Antibody substitutions against a Bacillus WYL domain protein

A phenylalanine stands out from a strand of the target, a WYL domain-containing protein from Bacillus, and loops from both chains of the starting antibody Fv gather around its ring. Nearby lie the end of a helix, some glutamates and a patch of aromatic side chains.

Target sequence: MDFLLRRSMKENMPVEIIYDKGNEFSKRMINVFEIEQDHVKAFCYTRNQMRTFRTERILAVAPVQIVKNYSLNA

Starting design: VH: EVQLVQSGAEVKKPGSSVKVSCKASGGTFSDSEISWVRQAPGQGLEWMGGIFPGNGTTNYAQKFQGRVTITADESTSTAYMELSSLRSEDTAVYYCARLDFSPGSRSFNSWGQGTLVTVSS VL: NFMLTQPHSVSESPGKTVTISCTRSSGNIEYKVVYWYQQRPGSAPTTVIYRYSNRPSGVPDRFSGSIDSSSNSASLTISGLKTEDEADYYCQSLDISLNNWVFGGGTKLTVL

Predicted structure:
């Protein structure tokens, strides 16, 4: 988990997280700008805004698979 | 590469306002933050504020709160900075700069060429 | 709320190596983004390092960025100094609580 978050921050690499909102789980694509012991600050592409994510609520982190032809640009 | 082109130099009187434009070309405008940074003669870089064009969220340095308004037009990929109640100490070069976080981008921050604003009586 | 502190000036001879420090006053710099900008007189800044140690296309590999966690500082190192490297250099990071850009005070590099 920490490795991918650090790599996102250091390499401008998006990652996908599963986040516990308390009442449901949410899949988010993010670009990490800051990591603290208790939170991560990242741009959330899903919400198109900068967000603070509590570290304890980040249940999973995975790299984003980028399709070769990049036809997924929105 | 993302290019940022700013509007031309301005000469203003104290008490007036100035509005500087910053047109981005290349990249995805909504996957960025556009910030405004000024530099008075012989001085360092001073952050004024910025905007996330994807949702219109703005942040302003406390020093400029109440005098600066930053806007963006996604349809033209252009950001604007308006500074009101100008004083002689507002004489500076005003830069726009882009923080890029587009997915799949191998981006780095880009800077506009600068806009000289001279405030004189 | 934090500050980035840089030396006011540094100087070194052509062909030598110089290191410009950028010390963060609070929070662990290892876990924050850091950018470095070069500004030649009369010109706009240009990015020489983004997100720690990455060089944009066109920036020579004699420019490198690093982090020293023990001193809570970032460093820009320029090896094989050339007279064209004479410029002001700024580090920059982000303030987590305010989404603000925070610049160091800048370092004037003189190549003698």
């Amino acid at each position: 988990m920490d490795f991918l978050l650090r790599r996102s921050m250091k390499e401008n690499m998006p990652v996908e997280i599963i986040y516990d909102k308390g009442n449901e789980f949410s899949k988010r694509m993010i670009n990490v700008f800051e990591i603290e012991q208790d939170h991560v600050k990242a741009f959330c592409y899903t919400r198109n805004q900068m967000r603070t994510f509590r570290t304890e609520r980040i249940l999973a982190v995975a790299p984003v698979q980028i399709v070769k032809n990049y036809s997924l640009n929105a | 590469e993302v290019q940022l082109v700013q509007s031309g130099a301005e000469v203003k009187k104290p008490g007036s306002s100035v509005k500087v434009s910053c047109k981005a070309s290349g990249g995805t405008f909504s996957d960025s933050e556009i910030s405004w940074v000024r530099q008075a003669p012989g001085q360092g870089l001073e952050w004024m504020g910025g905007i996330f064009p994807g949702n219109g969220t703005t942040n302003y340095a406390q020093k400029f709160q109440g005098r600066v308004t930053i806007t963006a037009d996604e349809s033209t990929s252009t950001a604007y900075m308006e500074l009101s109640s100008l004083r002689s100490e507002d004489t500076a070069v005003y830069y726009c700069a882009r923080l890029d976080f587009s997915p799949g981008s191998r981006s780095f921050n880009s800077w506009g060429q600068g806009t000289l604003v001279t405030v004189s009586s | 709320n934090f500050m980035l502190t840089q030396p006011h000036s540094v100087s070194e001879s052509p062909g030598k190596t110089v290191t410009i420090s950028c010390t963060r006053s609070s929070g662990n710099i290892e876990y924050k983004v850091v950018y470095w900008y070069q500004q030649r007189p009369g010109s706009a800044p240009t990015t020489v390092i983004y997100r720690y140690s990455n060089r944009p296309s066109g920036v020579p590999d004699r420019f490198s960025g690093s982090i020293d966690s023990s001193s809570n500082s970032a460093s820009l190192t320029i090896s094989g100094l050339k007279t064209e490297d004479e410029a002001d250099y700024y580090c920059q990071s982000l303030d987590i609580s305010l989404n603000n850009w925070v610049f160091g005070g800048g370092t004037k590099l003189t190549v003698l």

All structures and outcomes here come from prediction, and none has been measured. Numbering is sequential along each chain, with no antibody scheme applied.

The phenylalanine is target F33. The light chain meets the strand around it and the helix spanning target R6 to E11, while the heavy chain covers target F43, Y45 and M50. Each trial makes a substitution in the working design, the best so far, and is compared with it. Only substitutions that improve the prediction are carried forward.

Trial 1. What does light-chain R51G, in CDR-L2, do?

Result. It is predicted to diminish binding greatly. The arginine hydrogen-bonds to the backbone of target S8, M9 and V32, bonds to target N12 and N31, and lies against K10, N12 and F33. With glycine, the antibody cannot be placed on the target with confidence. The arginine probably anchors the complex, since carbonyls exposed at a helix end suit a positively charged donor.

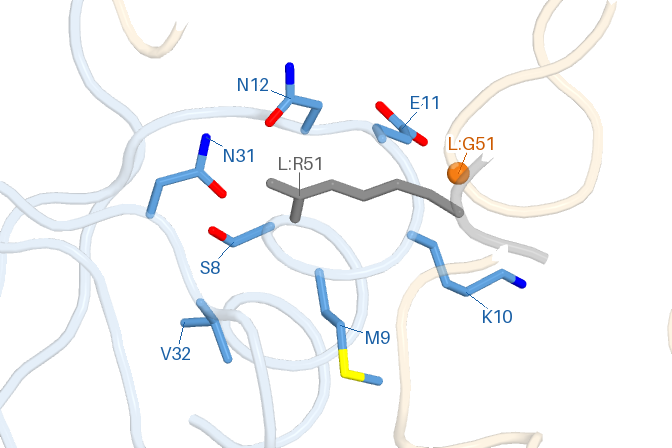
Light-chain R51G, with the old side chain in gray, the new residue in orange, and target residues including S8, M9, N12 and V32 in blue. Only one of the repeated predictions is pictured each time, with dashes for its possible hydrogen bonds; the text follows the consensus of the predictions, so the two can differ.

Trial 2. How does light-chain Y31N, in CDR-L1, fare?

Result. Predicted binding is improved, and Y31N enters the working design. The tyrosine leans on target R6 and hydrogen-bonds to it, while its backbone pairs with that of target I35. Asparagine keeps those bonds, rests against I35 and adds a hydrogen bond to target E36. A compact amide seems well suited between these opposite charges. Elsewhere, the backbone of heavy-chain D100 gains a bond to target N12, and light-chain N99 leaves target M50.

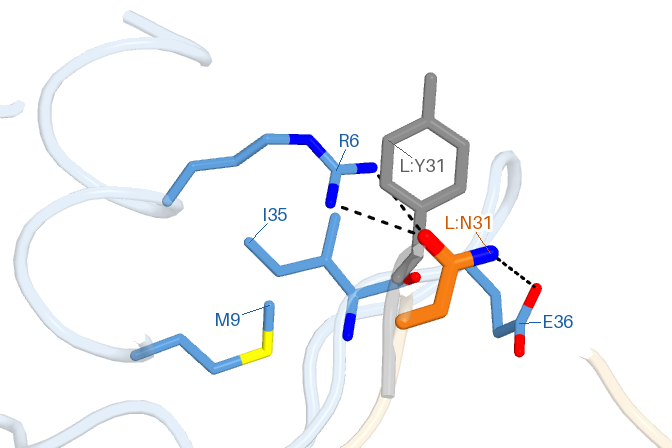
Light-chain Y31N beside target R6, M9, I35 and E36.

Trial 3. What follows from heavy-chain F101L, in CDR-H3?

Result. Predicted binding is essentially unchanged, so phenylalanine stays. Leucine gives up contact with target N31 but still meets target F33 and F43, and the backbone bond to target Y45 survives. A sizeable hydrophobic side chain appears sufficient, with or without a ring.

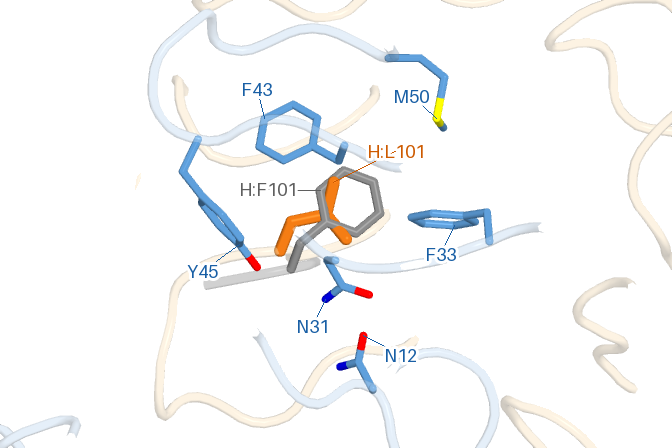
Heavy-chain F101L among target N31, F33, F43 and Y45.

Trial 4. What happens with light-chain R51S?

Result. The variant is far inferior by the score, and no reliable bound arrangement emerges. Serine can donate a hydrogen bond, but it is uncharged and presumably much too short to link the target's helix end to its strand as arginine does.

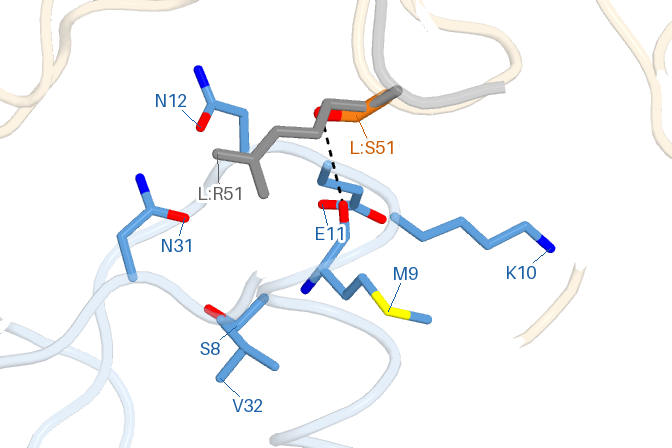
Light-chain R51S with target S8, M9, N12, N31 and V32.

Trial 5. How does heavy-chain G104S, in CDR-H3, compare?

Result. It is about level by the score and is not kept. Glycine only grazes target I66, and serine makes no lasting contact with the target, so little seems to be at stake.

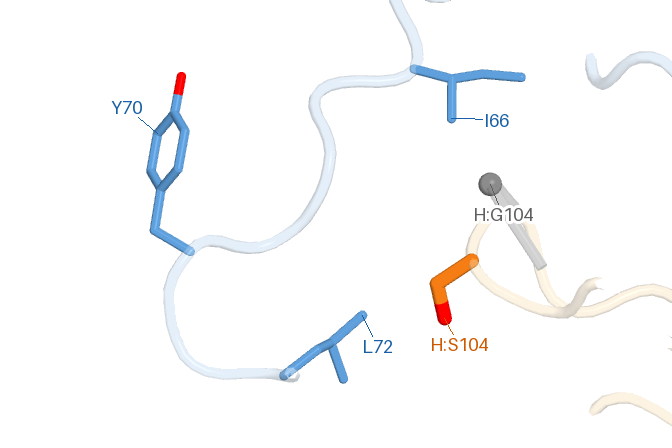
Heavy-chain G104S near target I66, Y70 and L72.

Trial 6. What is the effect of heavy-chain F52P, in CDR-H2?

Result. Predicted binding is reduced. The phenylalanine covers target F43 and M50, whereas proline holds no consistent contact. Heavy-chain P53 and F101 take up F43 and M50 respectively, but heavy-chain D31 leaves target Y45, and heavy-chain N55 and D100 lose their bonds to target R47 and N12. Proline may distort the loop as well as removing hydrophobic surface.

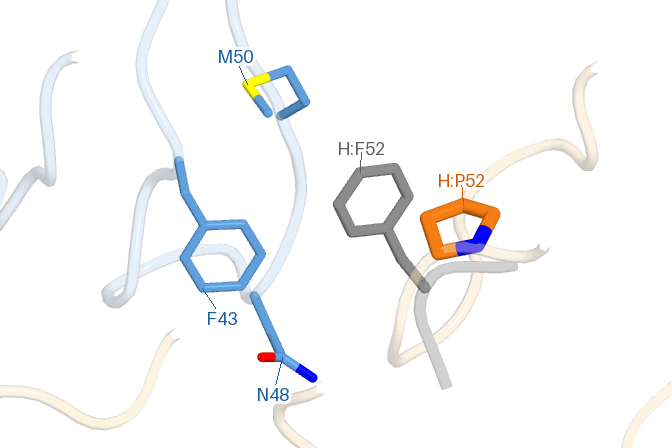
Heavy-chain F52P facing target F43, N48 and M50.

Trial 7. And heavy-chain F52I, at the same position?

Result. Predicted binding stays about the same, and phenylalanine is retained. Isoleucine only brushes target F43 and M50. The backbone of heavy-chain G54 gains a bond to target N48, while the links from heavy-chain D31 to target Y45, heavy-chain N55 to target R47 and light-chain K32's charge to target E34 lapse. Since looser contact is tolerated here, proline's cost may owe more to its constrained backbone than to the missing ring.

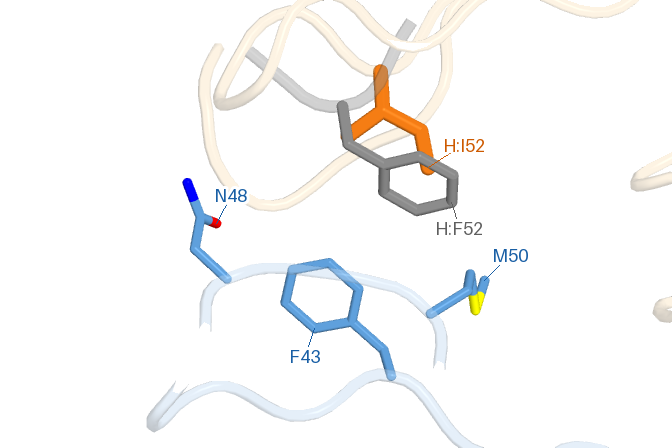
Heavy-chain F52I facing target F43, N48 and M50.

Trial 8. What does heavy-chain N55S, also in CDR-H2, do?

Result. It is predicted to boost binding and is carried forward. In the working design, asparagine bonds to the backbone of target R47 and to Q49, lying along N48 and Q49. Serine instead bonds to the backbone of target N48 and sits against that residue, and its shorter reach may fit this spot better. Light-chain N99 also gains a bond to target K41, while light-chain L94 slips off target F33.

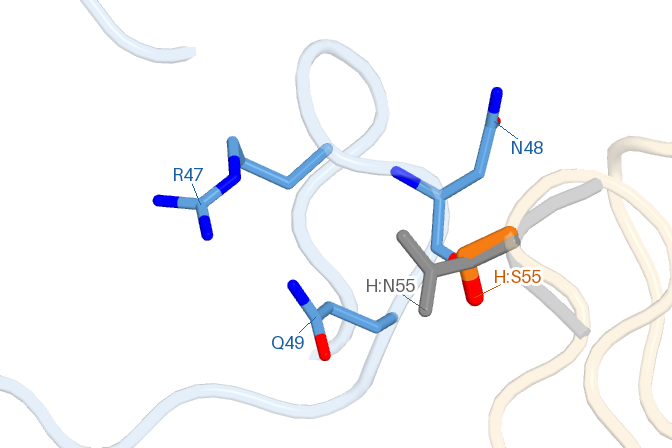
Heavy-chain N55S next to target R47, N48 and Q49.

Trial 9. With that serine in place, how does heavy-chain F52P fare?

Result. The variant is again predicted to bind more weakly. Phenylalanine now touches target F43, Q49 and M50, and proline retains only Q49. Heavy-chain F101 trades contact with target N31 for Y45, and light-chain N99 loses its bond to target K41. The nearby serine apparently does not make proline acceptable.

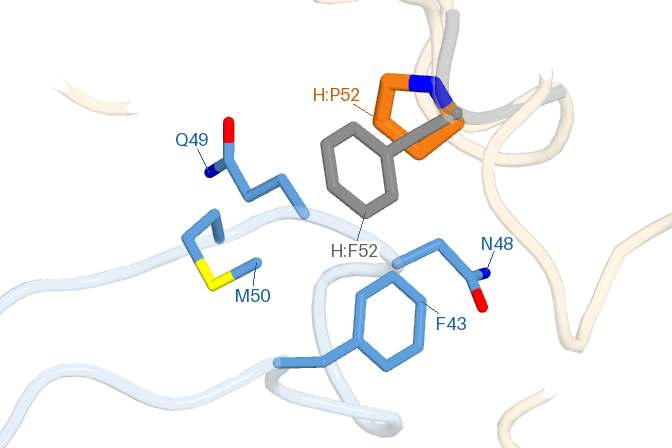
Heavy-chain F52P with target F43, N48, Q49 and M50.

Trial 10. What happens when light-chain N31Y restores the starting residue?

Result. Predicted binding is sharply reduced. Tyrosine keeps the bonds to target R6 and the I35 backbone and leans on R6 again, but forfeits the bond to target E36 and the close fit against I35. This supports the reading of trial 2, though the contacts do not explain why this loss exceeds that gain.

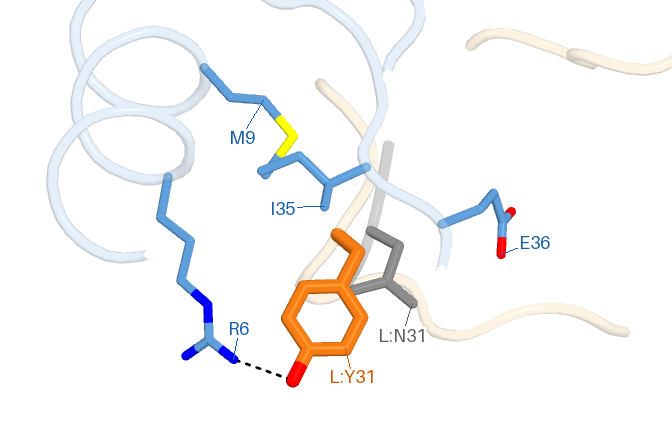
Light-chain N31Y beside target R6, M9, I35 and E36.

Trial 11. How does heavy-chain S55I compare?

Result. It is inferior by the score. Isoleucine touches target Q49 but has no hydroxyl to offer the backbone of target N48. Heavy-chain D31 also parts from target Y45, and heavy-chain T57 and D100 lose hydrogen bonds to target Q49 and N12. With serine ahead of both asparagine and isoleucine, the position seems to prefer a small polar side chain.

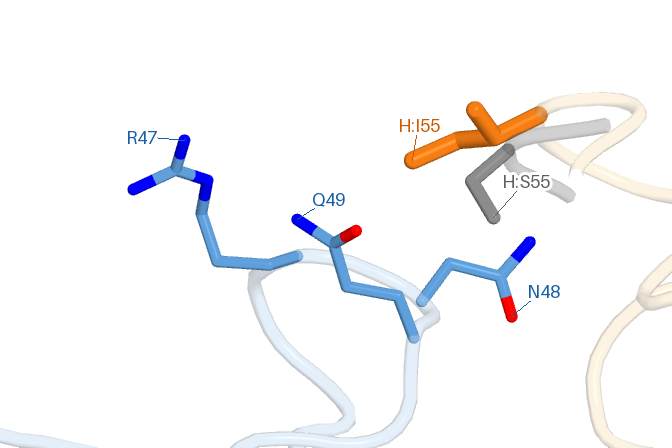
Heavy-chain S55I next to target R47, N48 and Q49.

Trial 12. What follows from light-chain K32S, in CDR-L1?

Result. The antibody is predicted to bind far more weakly, and its position on the target becomes uncertain. Lysine lies along target E34 and forms salt bridges with E34 and E36. Serine has neither the charge nor the length for that, which suggests that pairing with this acidic patch is central to the interface.

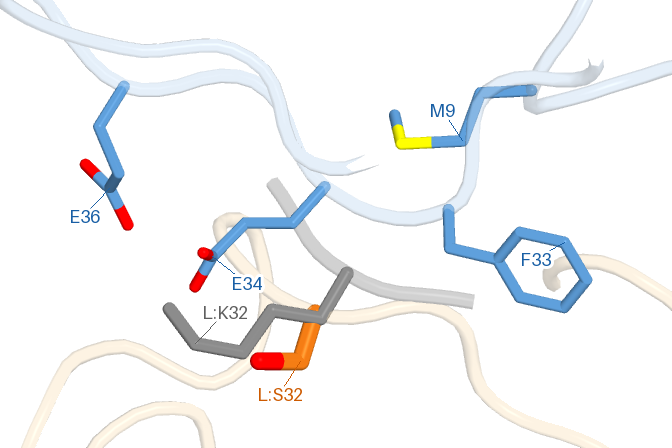
Light-chain K32S, laid onto the earlier design's pose, with target M9, F33, E34 and E36.

Trial 13. What about light-chain V33W, the next residue along?

Result. It is predicted to diminish binding severely. Valine rests against target F33 and pairs with it backbone to backbone. Tryptophan still touches F33 and bonds to the backbone of target M9 and F33, and heavy-chain F101 settles against target Y45. However, light-chain N31 loses its backbone pairing and close fit with target I35, along with its bond to E36. The bulky ring probably pushes CDR-L1 away from the strand.

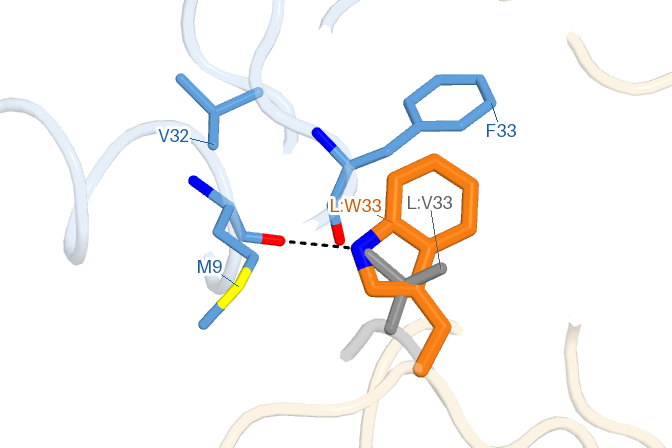
Light-chain V33W against target M9, V32 and F33.

Trial 14. What is the effect of light-chain I96S, in CDR-L3?

Result. The variant is superior by the score and becomes the working design. Isoleucine sets a hydrocarbon side chain against charged target E34. Serine hydrogen-bonds to that glutamate, keeps the backbone bond to target K41 and now nestles against the lysine too. The likely benefit is a polar partner for a polar surface.

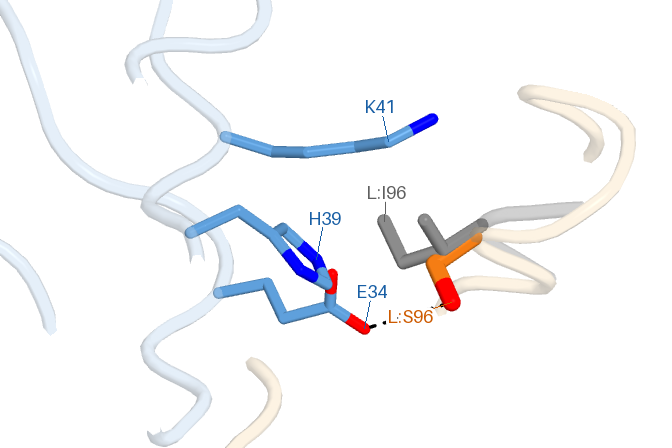
Light-chain I96S near target E34, H39 and K41.

Trial 15. What does heavy-chain R106D, a charge reversal in CDR-H3, do?

Result. Predicted binding is practically unchanged, and arginine stays. Neither residue engages the target consistently, which probably explains why charge matters so little here.

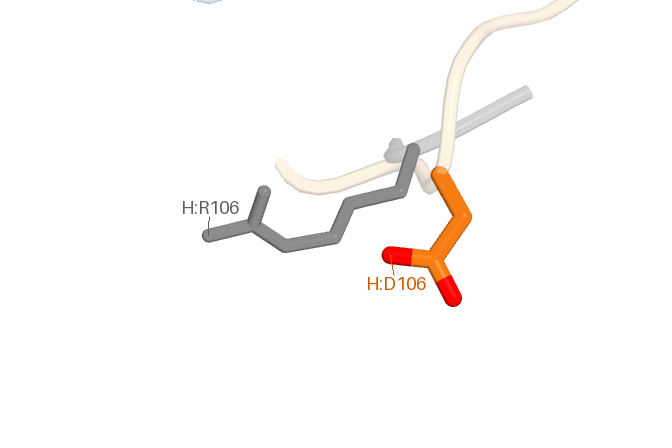
Heavy-chain R106D, with no target residue close enough to be drawn.

Trial 16. How does heavy-chain G54N, in CDR-H2, fare?

Result. Predicted binding is reduced. Glycine scarcely reaches target N48, whereas asparagine presses against it and forms a hydrogen bond, and heavy-chain F52 loses touch with target Q49. These contacts do not clearly explain the decline. The loop may rely on glycine's flexibility, so that the new bond fails to repay the strain.

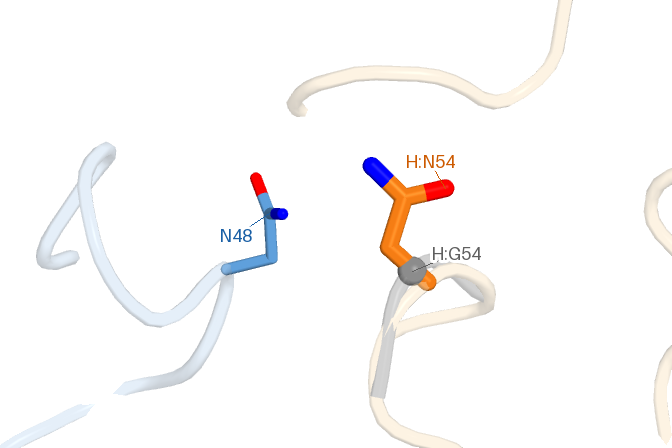
Heavy-chain G54N beside target N48.

Trial 17. What happens with light-chain R51L?

Result. This variant is predicted to bind much more weakly. Arginine's whole network shrinks to a nonpolar touch on target N12. Heavy-chain D100 and light-chain N31 also lose their bonds to target N12 and E36, and light-chain S96 no longer rests against target K41. Together with glycine and serine, leucine suggests that bulk cannot replace arginine's reach, charge and hydrogen bonding.

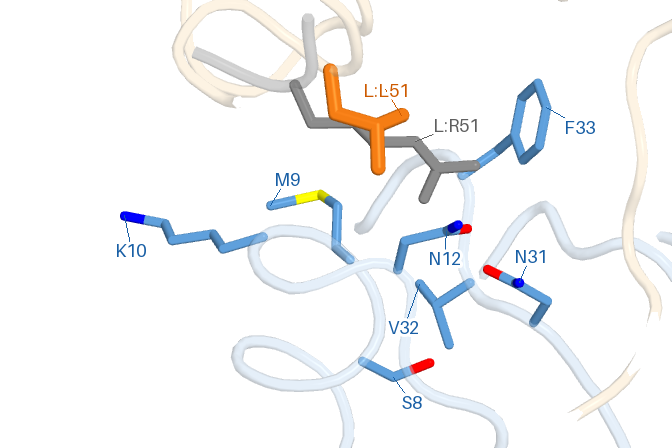
Light-chain R51L with target S8, M9, N12, V32 and F33.

Trial 18. How does heavy-chain D31T, in CDR-H1, compare?

Result. The two are about equal by the score, so aspartate remains. Both side chains lie against target Y45, a contact that does not appear to need a negative charge.

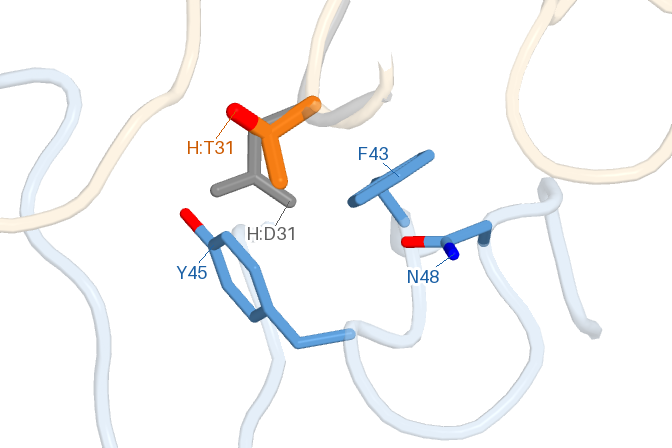
Heavy-chain D31T near target F43, Y45 and N48.

The best design overall carries light-chain Y31N + I96S and heavy-chain N55S. It is predicted to bind far more tightly than the starting design, and its interface is modelled with confidence.

Final design: VH: EVQLVQSGAEVKKPGSSVKVSCKASGGTFSDSEISWVRQAPGQGLEWMGGIFPGSGTTNYAQKFQGRVTITADESTSTAYMELSSLRSEDTAVYYCARLDFSPGSRSFNSWGQGTLVTVSS VL: NFMLTQPHSVSESPGKTVTISCTRSSGNIENKVVYWYQQRPGSAPTTVIYRYSNRPSGVPDRFSGSIDSSSNSASLTISGLKTEDEADYYCQSLDSSLNNWVFGGGTKLTVL

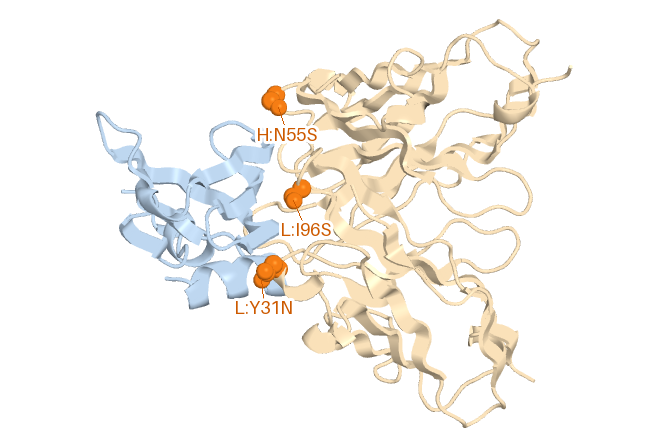
The whole final complex, with the target in pale blue, the antibody in pale orange and the side chains that differ from the start as orange spheres.

For this target, the predictions favor an interface carried chiefly by the light chain. They call for arginine at light-chain 51 to tie the target's helix end to its strand, and lysine at light-chain 32 to meet target E34 and E36. A compact valine at light-chain 33 suits target F33, while asparagine at light-chain 31 and serine at light-chain 96 give the surrounding charged residues modestly sized polar partners.

On the heavy chain, they favor hydrophobic side chains over target F33, F43 and M50: phenylalanine or leucine at 101, and phenylalanine or isoleucine at 52. Glycine at heavy-chain 54 and serine at 55 fit best beside target N48, and heavy-chain 31, 104 and 106 tolerate the substitutions tried. The predictions argue against shorter, uncharged replacements for light-chain R51 or K32, large aromatics at light-chain 31 or 33, proline at heavy-chain 52, asparagine at heavy-chain 54, and isoleucine where a serine can hydrogen-bond, at heavy-chain 55 and light-chain 96.